The target is a DNA repair protein from Bacteroidota. Its binding site combines a helix face, a strand beside it and the surrounding loops, and the binder is a helical miniprotein of 89 residues.

Target sequence: MEKRLSLETLNNVAEIEIVYRKKVNCKVSERPQVTSSADTYEILMHYWNQDKIELLEEFKVLFLSRSNRVLQIIPLSQGGVTGTVADPRLILATALKVNACQLILTHNHPSGSLKPSRADEELTQRIKSAAAYHDIRLLDHLIVSSEGYYSFADEGNL

Starting binder: SARDERLLREIEEHFARAEEYYARGEDRRVVREGARVLHAAAELEDDGARSEALSRLFAMLGRVLSEKPPGEARRLADLFVEFLSALSQ

In silico complex, binder last:
Amino acid sequence: MEKRLSLETLNNVAEIEIVYRKKVNCKVSERPQVTSSADTYEILMHYWNQDKIELLEEFKVLFLSRSNRVLQIIPLSQGGVTGTVADPRLILATALKVNACQLILTHNHPSGSLKPSRADEELTQRIKSAAAYHDIRLLDHLIVSSEGYYSFADEGNL
Amino acid sequence: SARDERLLREIEEHFARAEEYYARGEDRRVVREGARVLHAAAELEDDGARSEALSRLFAMLGRVLSEKPPGEARRLADLFVEFLSALSQ
Repeated sequence: MEKRLSLETLNNVAEIEIVYRKKVNCKVSERPQVTSSADTYEILMHYWNQDKIELLEEFKVLFLSRSNRVLQIIPLSQGGVTGTVADPRLILATALKVNACQLILTHNHPSGSLKPSRADEELTQRIKSAAAYHDIRLLDHLIVSSEGYYSFADEGNL
Repeated sequence: SARDERLLREIEEHFARAEEYYARGEDRRVVREGARVLHAAAELEDDGARSEALSRLFAMLGRVLSEKPPGEARRLADLFVEFLSALSQ
């Protein structure tokens, strides 16, 4: 225990600070409502740690209500989609338990590139297919940078 | 509410046990405690508290699974679902 900070403690500090700074704990009527990819990007830039967006690749999932209000923004991994954190089983088990009706996937490219990788495309399709069997809709996958975004939905690749 | 306060104490105990198991390399027990966290967090009425617990849970599971070869990570993810299902019975 003494040689490493607990996994829980390290993660709690980073994610708690992000959550508190982004005001995730607010009334339902005050939750942002998504109507477009531009709305999603604006919400994400408000909640994303701007100190890390150009330094570290982070994957996140947004859980949304049936009325497209963002319920939670959940970090999935650092270092890309090839990790096991983006496992469809974990994401969908959680979505079902918390009654999320819709999902948005998102991650940043520290380089500023908005070009999806083959891995991004494959993950998107895996999550979309898995979610559909549970009547959960994958609304979009956004690749973001400090200067803009790429939307799978807008580009016809969802 | 008093119910959410009880659930949050349970969640913190599960995280504390997971931390101890993680330090010992007992990954199956970390995942089991993770399933218990999700089970309790889903019952929270406070959206912010639920989001915080879920964020902590995914961070914990992500770290554990990312340290394993893909095959072992998949088995641990399957085990998480199995533990979660067992809690519903």

All structures here are computed, and every change in binding is a prediction rather than a measurement.

On the target, the helix presents R89, L90, I91, T94, K97 and V98, and the strand runs from L71 to P75. The binder meets them with its second, third and fourth helices. Each edit changes a binder residue, and each variant is compared with the working design, the best so far.

The first variant is D47F/G62N, both in helix 3. D47 only grazes target V28 and R31, and G62 hardly reaches target V85. Predicted binding is improved, and the pair enters the working design. The binder settles into a different position, with F47 against target R31 and N62 against target V85. Both probably add contact surface, though their shares cannot be separated.

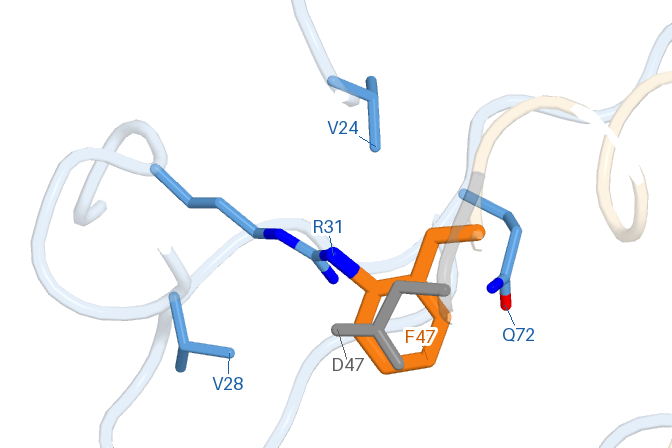
D47F near target V24, V28, R31 and Q72, with the old side chain gray, the new one orange and target residues blue. Here and below, any dashes link polar atoms that lie close in one sampled model; the text counts only contacts that most of the models share.

A42W changes a helix 2 alanine that rests against target K97. It is predicted to be deleterious. The tryptophan reaches target V98 as well as K97, but the binder moves, and its H39, F47 and L54 lose contact with target K97, R31 and T94, respectively. Despite new contacts elsewhere, the ring seems too bulky for this spot.

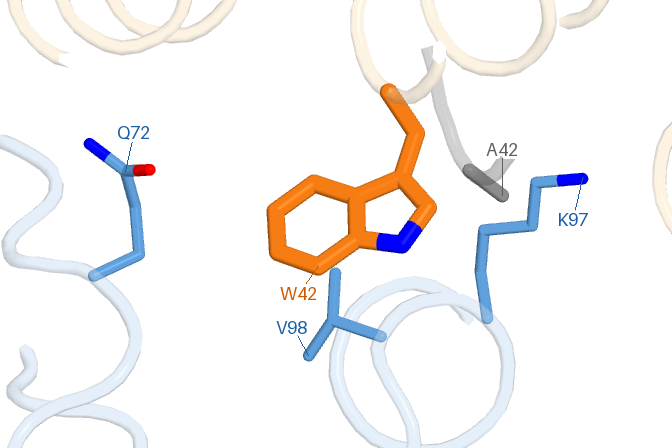
A42W beside target Q72, K97 and V98.

In helix 4, A77L replaces an alanine lying against target L90. The variant scores below the working design. Leucine touches target D87 as well as L90, while binder A73 loses target T84. The longer side chain may hold the helix away from the surface, and it brings a nonpolar group up to an acid.

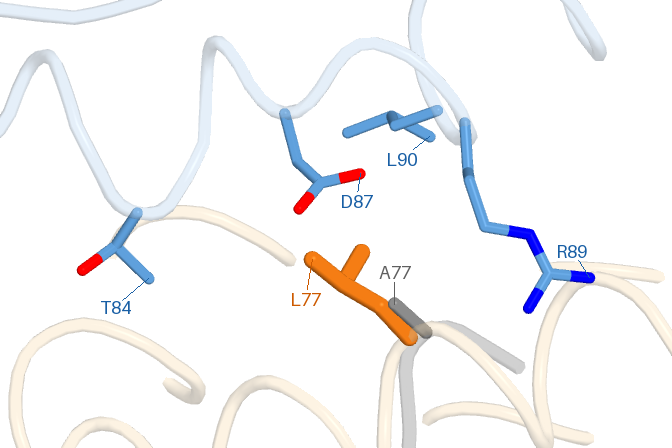
A77L with target T84, D87, R89 and L90.

A77F puts an aromatic ring on the same site, again facing target L90. Predicted binding is sharply reduced, and the binder can no longer be placed reliably. Together with the leucine result, this suggests that position 77 has little spare room.

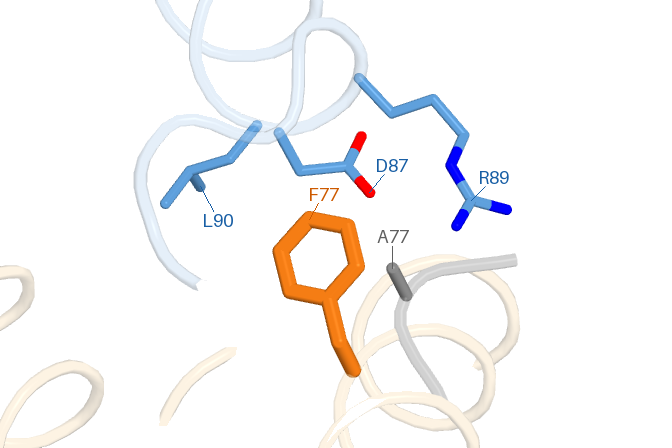
A77F with target D87, R89 and L90.

R24N/S66N alters R24 in helix 1, which has no consistent target contact, and S66 in helix 3, which brushes target V81 and T84. The pair is predicted to be neutral and is not kept. N24 makes no lasting contact either, and N66 only skims target T84, so both probably lie too far out to matter much.

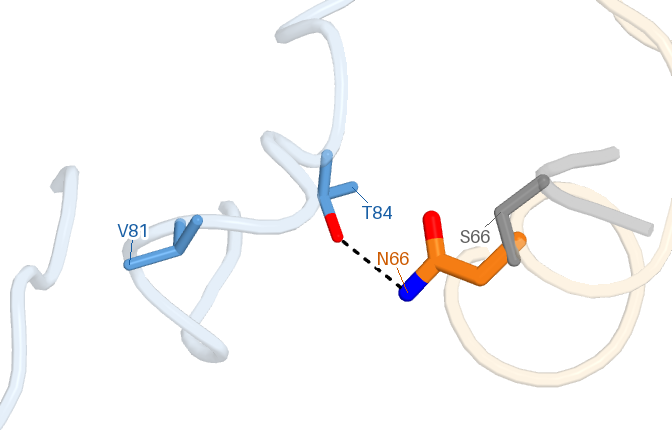
S66N near target V81 and T84.

R50Q changes a helix 3 arginine that is now only loosely in touch with target Q72 and V98. The edit is predicted to be beneficial and is carried forward. Q50 forms a hydrogen bond to target Q72 and lies against V98. A shorter, neutral amide apparently pairs better with the target's glutamine.

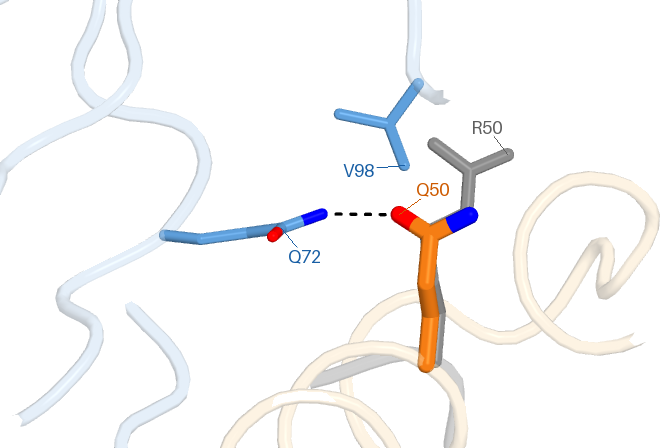
R50Q with target Q72 and V98.

F58N/A77G alters F58, which sits among target I74, L76, V85 and T94, and A77, next to target L90. This variant scores far below the working design, with no dependable binding arrangement. Removing the ring from a mostly nonpolar patch is a plausible cause, but glycine may also weaken helix 4, and the two effects are not separated.

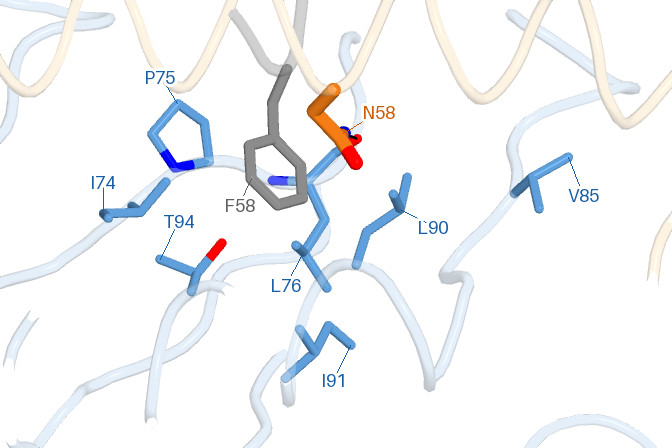
F58N amid target I74, L76, V85, L90, I91 and T94.

R74D reverses a charge in helix 4, where R74 lies against the similarly positive target R89. Predicted binding is essentially unchanged, and the edit is not adopted. D74 makes a salt bridge and a backbone hydrogen bond with target R89, and binder F58 and L61 gain contacts. However, binder Q50, N62 and A77 lose theirs with target V98, V85 and L90, which may cancel the benefit.

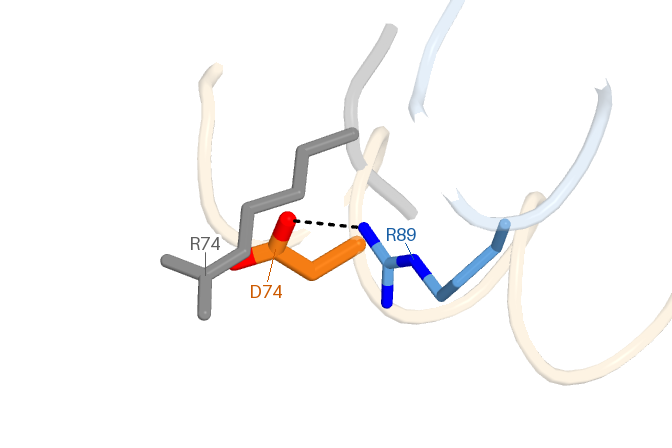
R74D and target R89.

In helix 2, L38M replaces a leucine resting on target T94 and K97. It is predicted to be strongly damaging. Methionine touches the same residues, while binder Q50 loses target V98 and binder L54 loses target T94. Branched leucine may brace this region better than flexible methionine, although the contacts do not fully explain so large a drop.

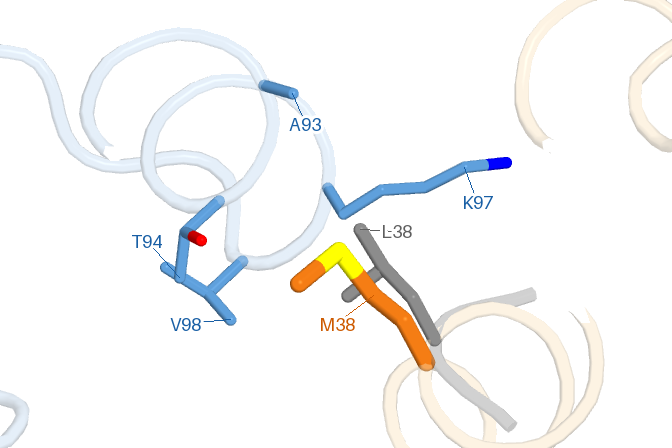
L38M with target A93, T94, K97 and V98.

F80V shrinks a helix 4 residue that covers target L90. Predicted binding is reduced. Valine still reaches target L90, but the binder shifts and its A77 loses that contact. The smaller side chain probably buries the leucine less well, and valine also suits a helix less than phenylalanine does.

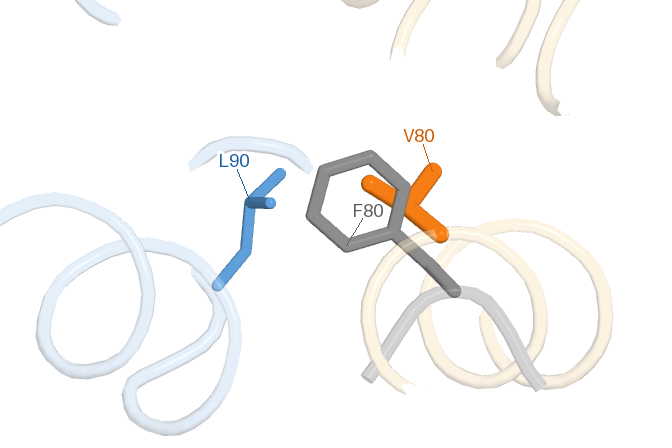
F80V and target L90.

S51N/S55T changes the stretch of helix 3 facing the target strand. S51 scarcely meets target Q72 and I74, while S55 rests on target P75. The pair is predicted to be advantageous and joins the working design. N51 forms hydrogen bonds to target Q72 and the backbone of I73, and T55 stays on P75. Binder F47, F58 and L61 gain contacts as Q50 and A77 lose some. Asparagine's reach to the strand is an attractive explanation, but neither edit is tested alone.

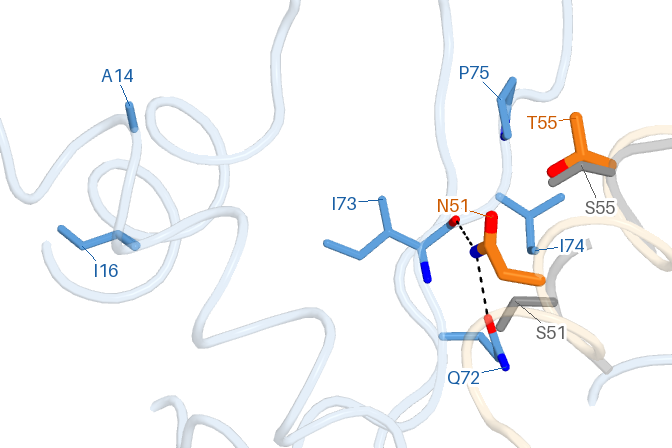
S51N/S55T along target Q72, I73, I74 and P75.

L54M/D78E alters L54, which touches target I74 and T94, and D78, which forms a salt bridge with target R89. Predicted binding is greatly reduced. M54 spreads over target F63, Q72, I74 and V98 but leaves T94. E78 touches target R89 without the salt bridge, and binder F58 loses target I91. Either edit could be responsible, since both are chemically conservative yet change the geometry.

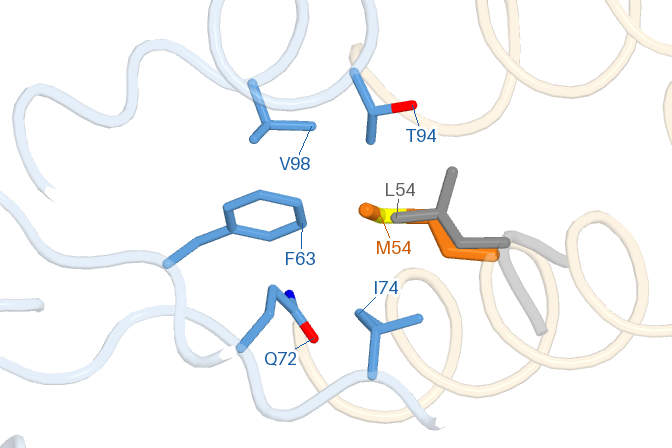
L54M among target F63, Q72, I74, T94 and V98.

F80A trims the ring over target L90 to a methyl group. The variant scores far below the working design. A80 hardly reaches target L90, and renewed contact from binder A77 does not compensate. The order of phenylalanine, valine and alanine suggests that position 80 needs nonpolar bulk.

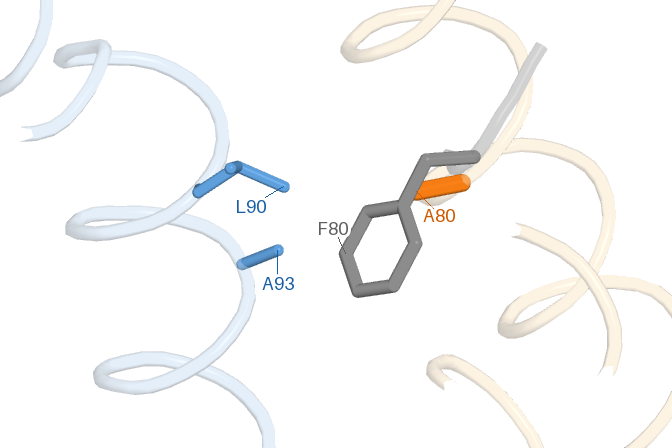
F80A with target L90 and A93.

R74D is now made in the design carrying N51 and T55, where R74 only grazes target R89. Predicted binding is improved, and the edit is kept. D74 again forms its salt bridge and backbone hydrogen bond with target R89. Binder L38 gains target A93 and binder A59 gains target Q78, while binder F47 loses target R31. The same edit was neutral earlier, so the changes in helix 3 may let the charge pairing form at less cost elsewhere.

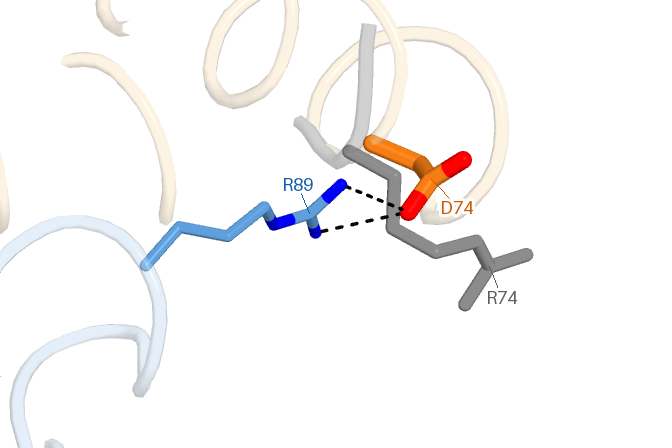
R74D facing target R89.

F58H/L61A alters F58, now surrounded by target I74, L76, A86, L90, I91 and T94, and L61, which touches target L90. The pair is predicted to be deleterious. H58 keeps target I74 and L90 and forms a hydrogen bond to T94, but gives up the rest, and A61 is almost out of reach of L90. Binder A59 also loses target Q78. Lost nonpolar contact at either position probably outweighs the new bond.

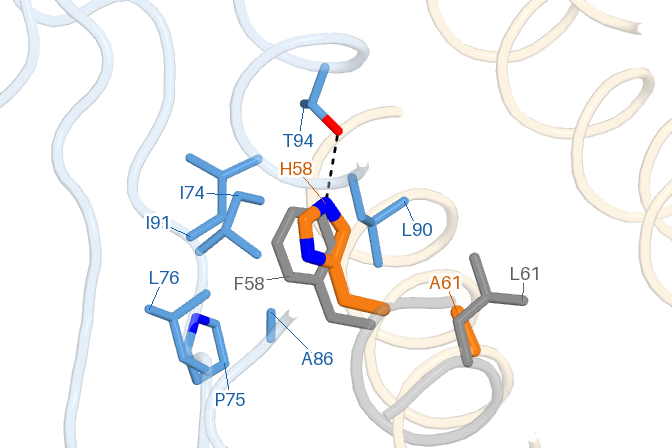
F58H/L61A with target I74, L76, A86, L90, I91 and T94.

The best design carries D47F, R50Q, S51N, S55T, G62N and R74D. Its predicted binding is far better than that of the starting binder, and its interface is modelled with confidence.

Final binder: SARDERLLREIEEHFARAEEYYARGEDRRVVREGARVLHAAAELEDFGAQNEALTRLFAMLNRVLSEKPPGEADRLADLFVEFLSALSQ

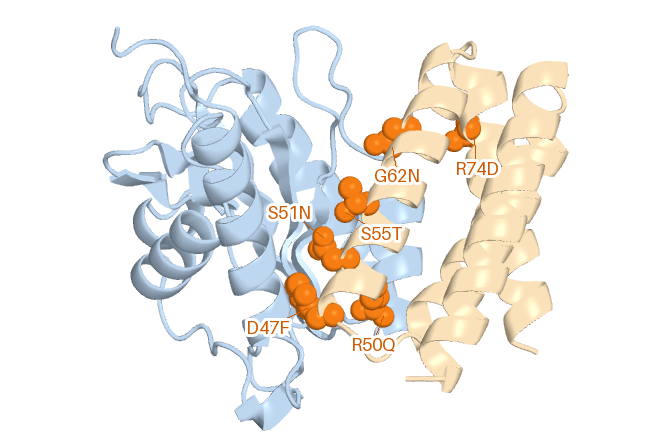
The final complex, with the target pale blue, the binder pale orange and side chains that differ from the start as orange spheres.

For this target, the predictions favor a closely fitted nonpolar center. Binder F58 fills the patch around target I74, L76, L90, I91 and T94, with binder L54 and L61 alongside. A large nonpolar residue at binder position 80 covers target L90, and leucine at binder position 38 fits against target A93, T94 and K97.

Along the target strand and its adjoining loop, the predictions favor neutral amides. Binder Q50 and N51 bond to target Q72, while binder N51 and N62 reach the backbone of target I73 and L76. Binder T55 rests on target P75, and binder F47 ends up among target R21, V24, N25, L71 and Q72. Of these, only Q50 has a predicted benefit shown on its own. Target R89 is best met by aspartates at binder positions 74 and 78, though the gain at 74 depends on the rest of the design.

The predictions argue against bulky residues at binder positions 42 and 77, small ones at 80 and methionine at 38. With less certainty, because these edits came in pairs, they also discourage a polar residue at 58, alanine at 61, methionine at 54 and glutamate at 78.